Mutations in a minibinder against a Larkinella LytTR-type protein

The target is an HTH LytTR-type domain-containing protein from Larkinella.

Target sequence: MQHQQAGSLQLRGYKVPLSLSDLIWLEGNSNYSLLHRHNAPNLMTAKTLVRWQKMLPEFIRISRGALVNPSHIARLHRISTYQVEITLTDGTVLLVARRRIAEVFKAIKAVN

Starting binder sequence: MIPPVVEPPSARLTRAQIVRIYERYYGPLRGPRERRSREFFIDVIRRARERGEDLIVVADDFDPDQ

In silico complex, binder last:
Amino acid sequence: MQHQQAGSLQLRGYKVPLSLSDLIWLEGNSNYSLLHRHNAPNLMTAKTLVRWQKMLPEFIRISRGALVNPSHIARLHRISTYQVEITLTDGTVLLVARRRIAEVFKAIKAVN
Amino acid sequence: MIPPVVEPPSARLTRAQIVRIYERYYGPLRGPRERRSREFFIDVIRRARERGEDLIVVADDFDPDQ
């Protein structure tokens, strides 16, 4: 089932469709995710990042706590062999988990 | 056409009031496995207050596998 038709999602308990292009990144902790949005209030939801990742297959999981929209990645910066940072369009800087570095670079190239 | 924005209630609400709002929609926070989730929720509200940002809490989006 396509839950993101026309670049939007309908959340249970939230009547207005959620624009995918406005999602910058999702911050996850345990059973909750905070959706960071461009020019819109952030949304707190009771969904895990694992569940969000299934709903947003084009988004890139960069760490246990971060799922990013590749269209909002402004910069990749390798600090060292095991330290890679991603800068997002809102200025947020996130660290890529060491074990995900290779798959993140591959996923970013596949989007372009 | 953004859905109803919760007015920046963290600027005018105490932590106890925010926790009470959370518990009305998501149920009481009990047990050790829910502690991390509660701390995240409180931290998110605190951050929004410190930054003067609006925050929307989506009701009825409860995941029973918590």
């Amino acid at each position: 089932m396509q839950h993101q038709q026309a670049g939007s999602l309908q959340l249970r308990g939230y009547k207005v469709p959620l624009s995918l292009s406005d999602l910058i990144w999702l911050e996850g902790n345990s059973n909750y995710s905070l959706l960071h949005r461009h020019n819109a209030p952030n949304l707190m939801t009771a969904k895990t990042l694992v569940r969000w990742q299934k709903m947003l297959p084009e988004f890139i999981r960069i760490s246990r706590g971060a799922l990013v929209n590749p269209s909002h990645i402004a910069r990749l910066h390798r600090i060292s062999t095991y330290q890679v940072e991603i800068t997002l369009t809102d200025g947020t800087v996130l660290l890529v988990a060491r074990r995900r570095i290779a798959e993140v670079f591959k996923a970013i190239k596949a989007v372009n | 056409m953004i859905p109803p924005v919760v007015e920046p209630p963290s600027a005018r609400l105490t932590r106890a009031q925010i926790v009470r709002i959370y518990e009305r929609y998501y149920g009481p926070l009990r047990g050790p496995r829910e502690r991390r989730s509660r701390e995240f929720f409180i931290d998110v509200i605190r951050r929004a207050r410190e930054r003067g940002e609006d925050l929307i809490v989506v009701a009825d989006d409860f995941d029973p596998d918590q």

All structures and binding outcomes here are computed predictions, not laboratory measurements.

If the starting binder, the first template, acquires F41I, which way does binding move? Probably nowhere; the prediction stays flat. Phe41, in the binder's second helix, rests against target Met44, whereas Ile41 meets target Tyr32. One hydrophobic contact seems to substitute for another, and the template keeps Phe41.

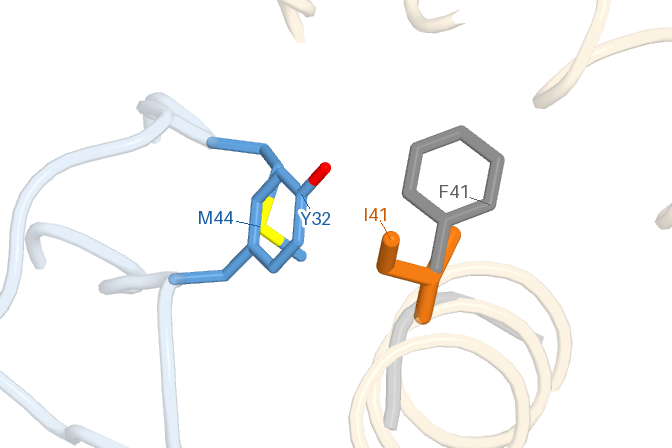
F41I beside target Tyr32 and Met44, with the old side chain gray, the new one orange and target residues blue. Only one of the repeated predictions is pictured each time, with dashes for its possible hydrogen bonds; the text counts only contacts that most of the models share.

Is the binder worse than the template after S37G? No, it is predicted to bind better. Ser37, in the binder's second helix, lies against target Tyr32, while glycine only grazes that ring and target Ser30. Removing the side chain may let the helix settle more comfortably here. This variant becomes the template.

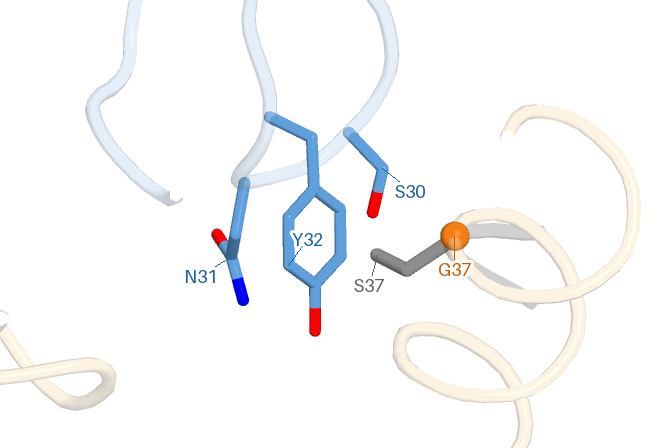
S37G with target Ser30, Asn31 and Tyr32.

Does the Y22F variant gain or lose affinity compared with the template? Neither; predicted affinity is about the same. Tyr22, in the binder's first helix, both leans on target Tyr32 and hydrogen-bonds to it. Phenylalanine keeps only the ring contact, which suggests that the hydroxyl adds little. The template is unchanged.

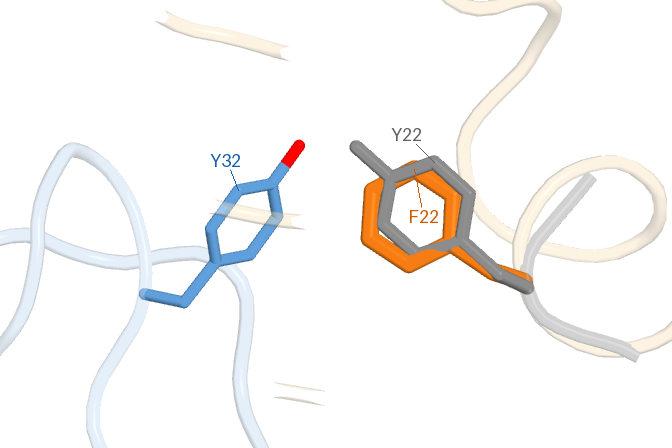
Y22F next to target Tyr32.

What is the net effect on binding when the template receives F40V? A large predicted loss. From the binder's second helix, Phe40 spans target Glu27, Asn29, Tyr32 and Met44. The valine variant cannot be placed reliably on the target, so its contacts are unknown, but a short, branched side chain probably cannot cover the same surface. Phe40 stays.

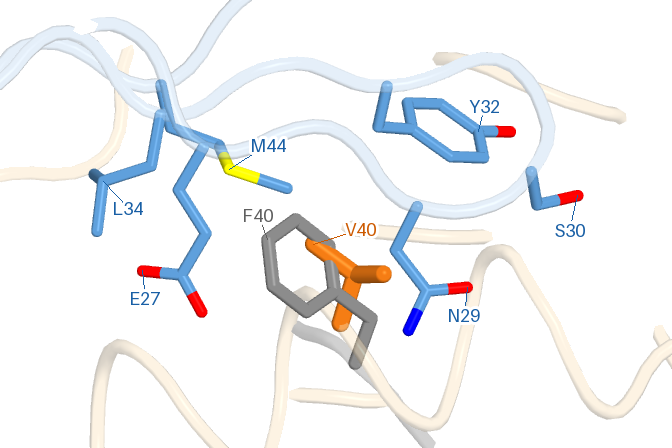
F40V overlaid on the template's pose, with target Glu27, Asn29, Ser30, Tyr32, Leu34 and Met44.

After E7I, how well does the binder bind? Far better than before, according to the prediction. Position 7, in the binder's first strand, makes no lasting target contact as glutamate or isoleucine, but binder Tyr26 gains contacts with target Met44 and Thr45. Isoleucine suits strands and may steady the binder's fold, though the contacts do not establish this. The mutation is carried forward.

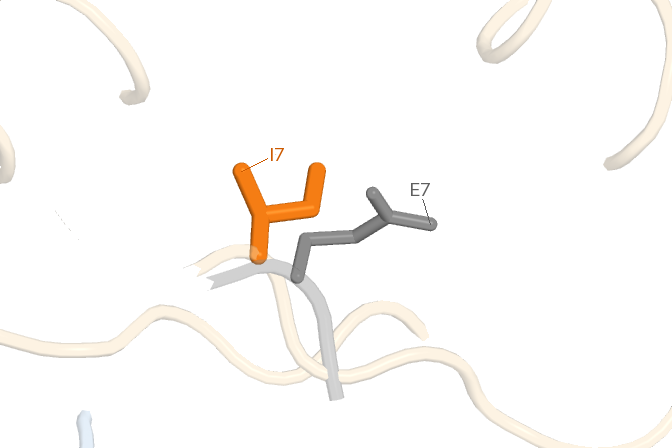
E7I, with no target residue near enough to draw.

Suppose the template acquires G37M: which way does binding move? Sharply downward, the prediction says. Binder Gly37 only brushes target Ser30 and Tyr32. Methionine presses against that tyrosine, and binder Met1 loses its contact with target Arg12. Since glycine also outranks serine, the likely reading is that this spot has little room for a side chain. Gly37 stays.

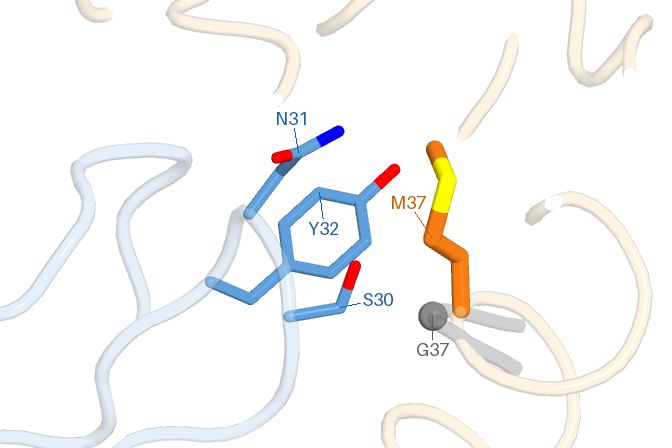
G37M with target Ser30, Asn31 and Tyr32.

Does Y26F make a worse binder than the template? No, it is expected to bind about the same. Either ring, on the binder's first helix, touches target Tyr32, Met44, Thr45 and Ala46, but phenylalanine gives up a hydrogen bond to the Met44 backbone. Perhaps in compensation, binder Val44 reaches target Met44, and the backbone of binder Val58 hydrogen-bonds to target Thr45. The template keeps Tyr26.

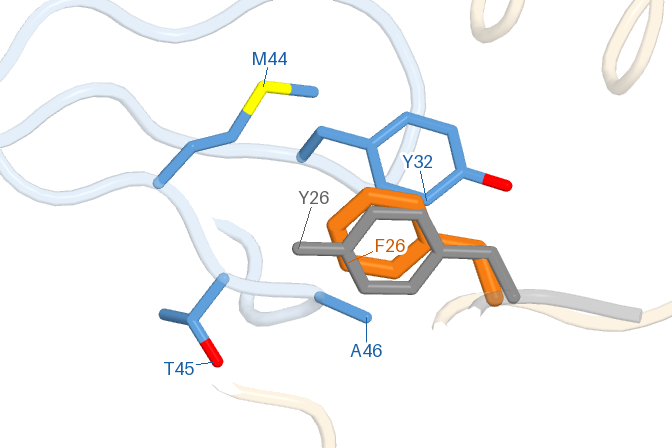
Y26F among target Tyr32, Met44, Thr45 and Ala46.

Does the Q66D variant gain or lose affinity? Neither; computed affinity is conserved. Gln66, the binder's last residue, has no regular partner on the target, while aspartate forms a salt bridge with target Arg51. A charge pair on a presumably mobile, water-exposed tail may be worth little. The mutation is not kept.

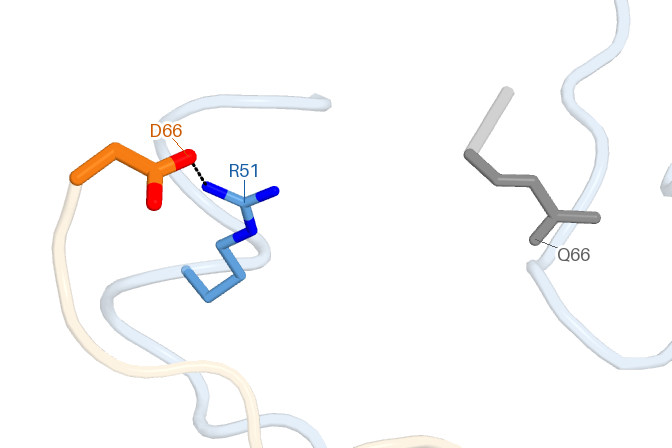
Q66D near target Arg51, with the old binder overlaid on the new pose.

What is the net effect of Y22F now that the template carries E7I? A net gain in predicted binding. As before, binder residue 22 loses its hydrogen bond to target Tyr32 and keeps the ring contact, but now binder Phe40 also reaches target Ser33. The same mutation was neutral without Ile7, so its value appears to depend on the rest of the binder. Phe22 joins the template.

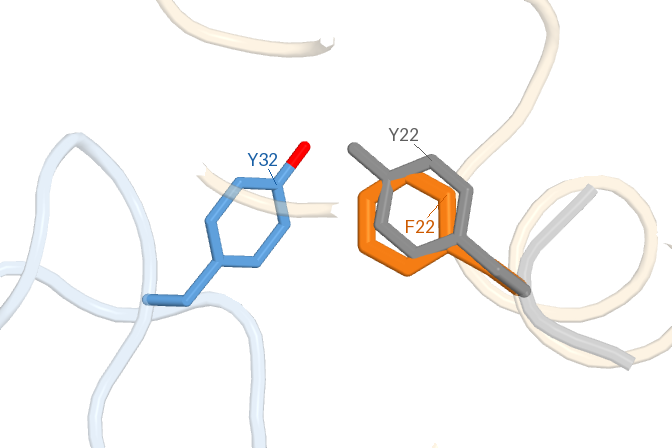
Y22F beside target Tyr32.

How well does the binder bind after R47E? Probably about as well as before, as modelled. Arg47, in the binder's second helix, forms a salt bridge with target Glu27, and glutamate makes no stable contact in its place. That even a charge reversal is tolerated suggests the bridge contributes little. The template retains Arg47.

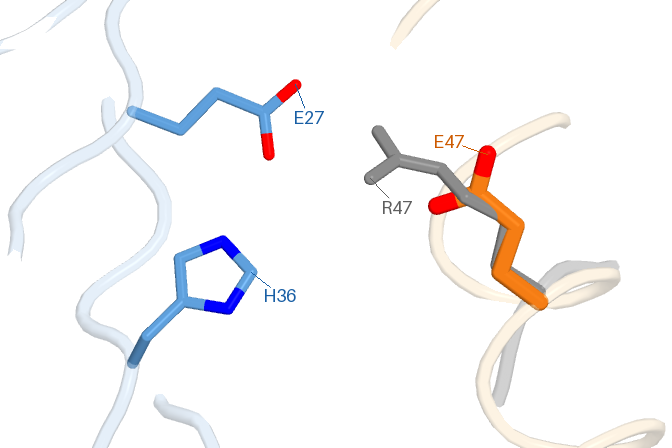
R47E with target Glu27 and His36.

If the template takes on V44L, where does binding go? Most likely nowhere; the prediction is level. Val44, in the binder's second helix, touches target Leu34, and the longer leucine also reaches target Met44. However, binder Phe40 loses target Met44 and binder Leu55 loses target Asn42, so the extra bulk seems merely to redistribute contact. Binder Val44 stays.

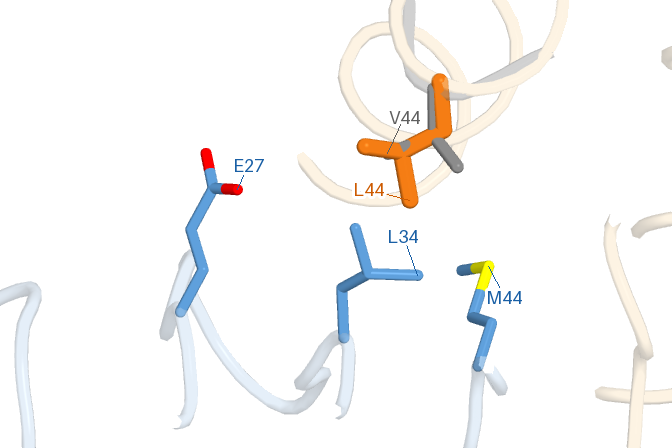
V44L with target Glu27, Leu34 and Met44.

Is the binder worse after R38L? No, its predicted binding is about the same. Although position 38 belongs to the binder's second helix, neither arginine nor leucine engages the target consistently, so it probably faces away. The template is unchanged.

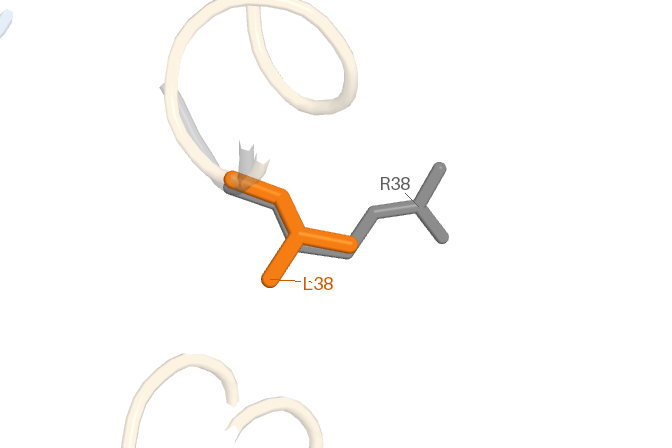
R38L, with no target residue within drawing range.

Does the F22H variant gain or lose affinity relative to the template? It loses predicted affinity. Like Phe22, binder His22 sits against target Tyr32, and it adds a hydrogen bond. Yet binder Tyr26 no longer rests on target Met44, nor binder Phe40 on target Ser33. Taken with the tyrosine comparisons, this suggests that a hydrophobic ring matters more here than a hydrogen bond. Phe22 stays.

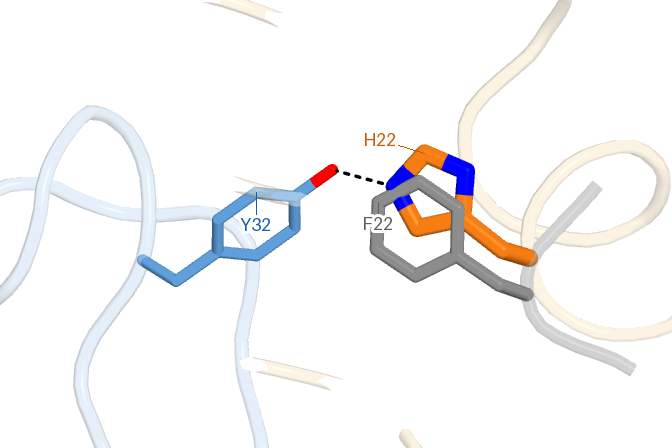
F22H next to target Tyr32.

What is the net effect of altering the template with L29P? None is predicted. This binder loop position has no persistent target contact with either residue. The variant loses the same Tyr26 and Phe40 contacts on the binder as F22H does, so those losses alone probably do not explain the histidine result. Proline is not adopted.

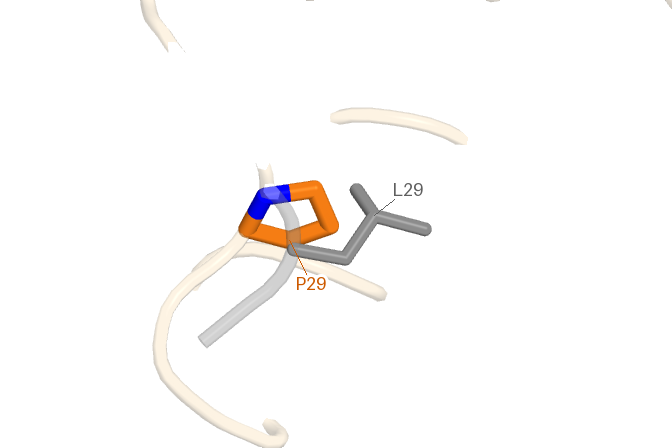
L29P, with no target residue close enough to show.

After I56V, how well does the binder bind? About as well as before, by prediction. Both residues, in the binder's second strand, nestle against target Tyr14, Pro41 and Leu43 and form backbone-to-backbone hydrogen bonds with target Asn42 and Met44. Valine is also beta-branched and apparently sustains this pairing, although binder Met1 parts from target Arg12. Ile56 stays.

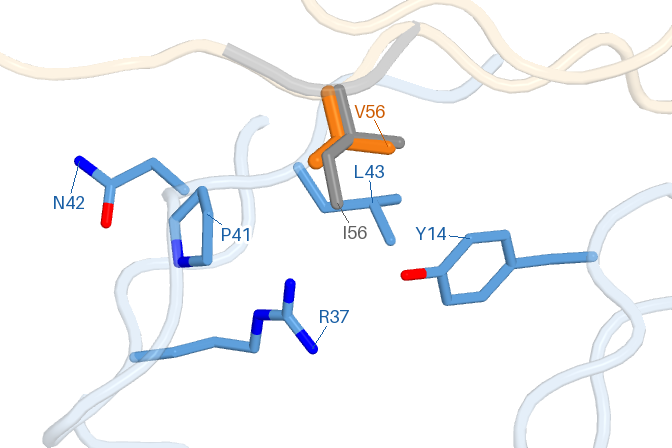
I56V with target Tyr14, Arg37, Pro41, Asn42 and Leu43.

Were the template to acquire E34F, which way would binding move? It is expected to stay flat. Glu34, in the binder's second helix, skims target Asn31 and Tyr32, and phenylalanine skims only the tyrosine. The position seems too peripheral to bury a ring, and the mutation is left out.

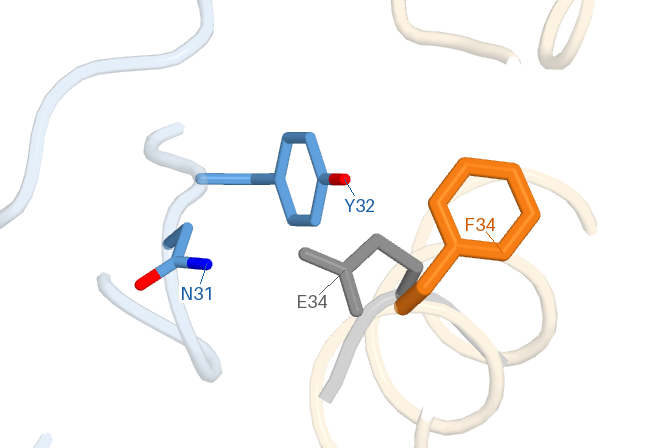
E34F near target Asn31 and Tyr32.

The best design overall carries E7I, Y22F and S37G. It has a confidently modelled interface and is predicted to bind far better than the starting binder.

Final binder sequence: MIPPVVIPPSARLTRAQIVRIFERYYGPLRGPRERRGREFFIDVIRRARERGEDLIVVADDFDPDQ

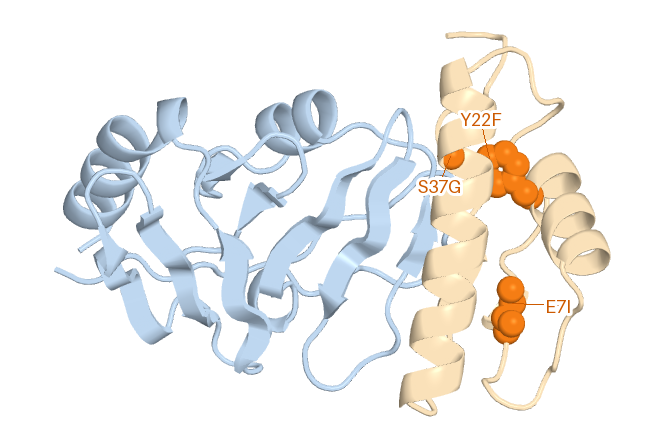
The whole final complex, with the target pale blue, the binder pale orange and side chains that differ from the start as orange spheres.

The predictions favor a binder that gathers aromatic rings around target Tyr32 and Met44: phenylalanine at binder position 40, tyrosine or phenylalanine at 26, and phenylalanine at 22, where it outranks tyrosine only once Ile7 is present. They also favor glycine at binder position 37 and isoleucine at 7, the latter apparently acting indirectly. Alongside the rings, binder positions 56 and 58 pair with the target backbone at Asn42 and Met44. Both carry beta-branched hydrophobic side chains, with isoleucine and valine serving about equally at 56.

The changes to avoid in the binder, by these predictions, are shrinking Phe40 to valine, adding bulk at 37 and placing histidine at 22. Salt bridges to target Glu27 or Arg51, and hydrophobic residues at binder positions 34 and 38, make little computed difference.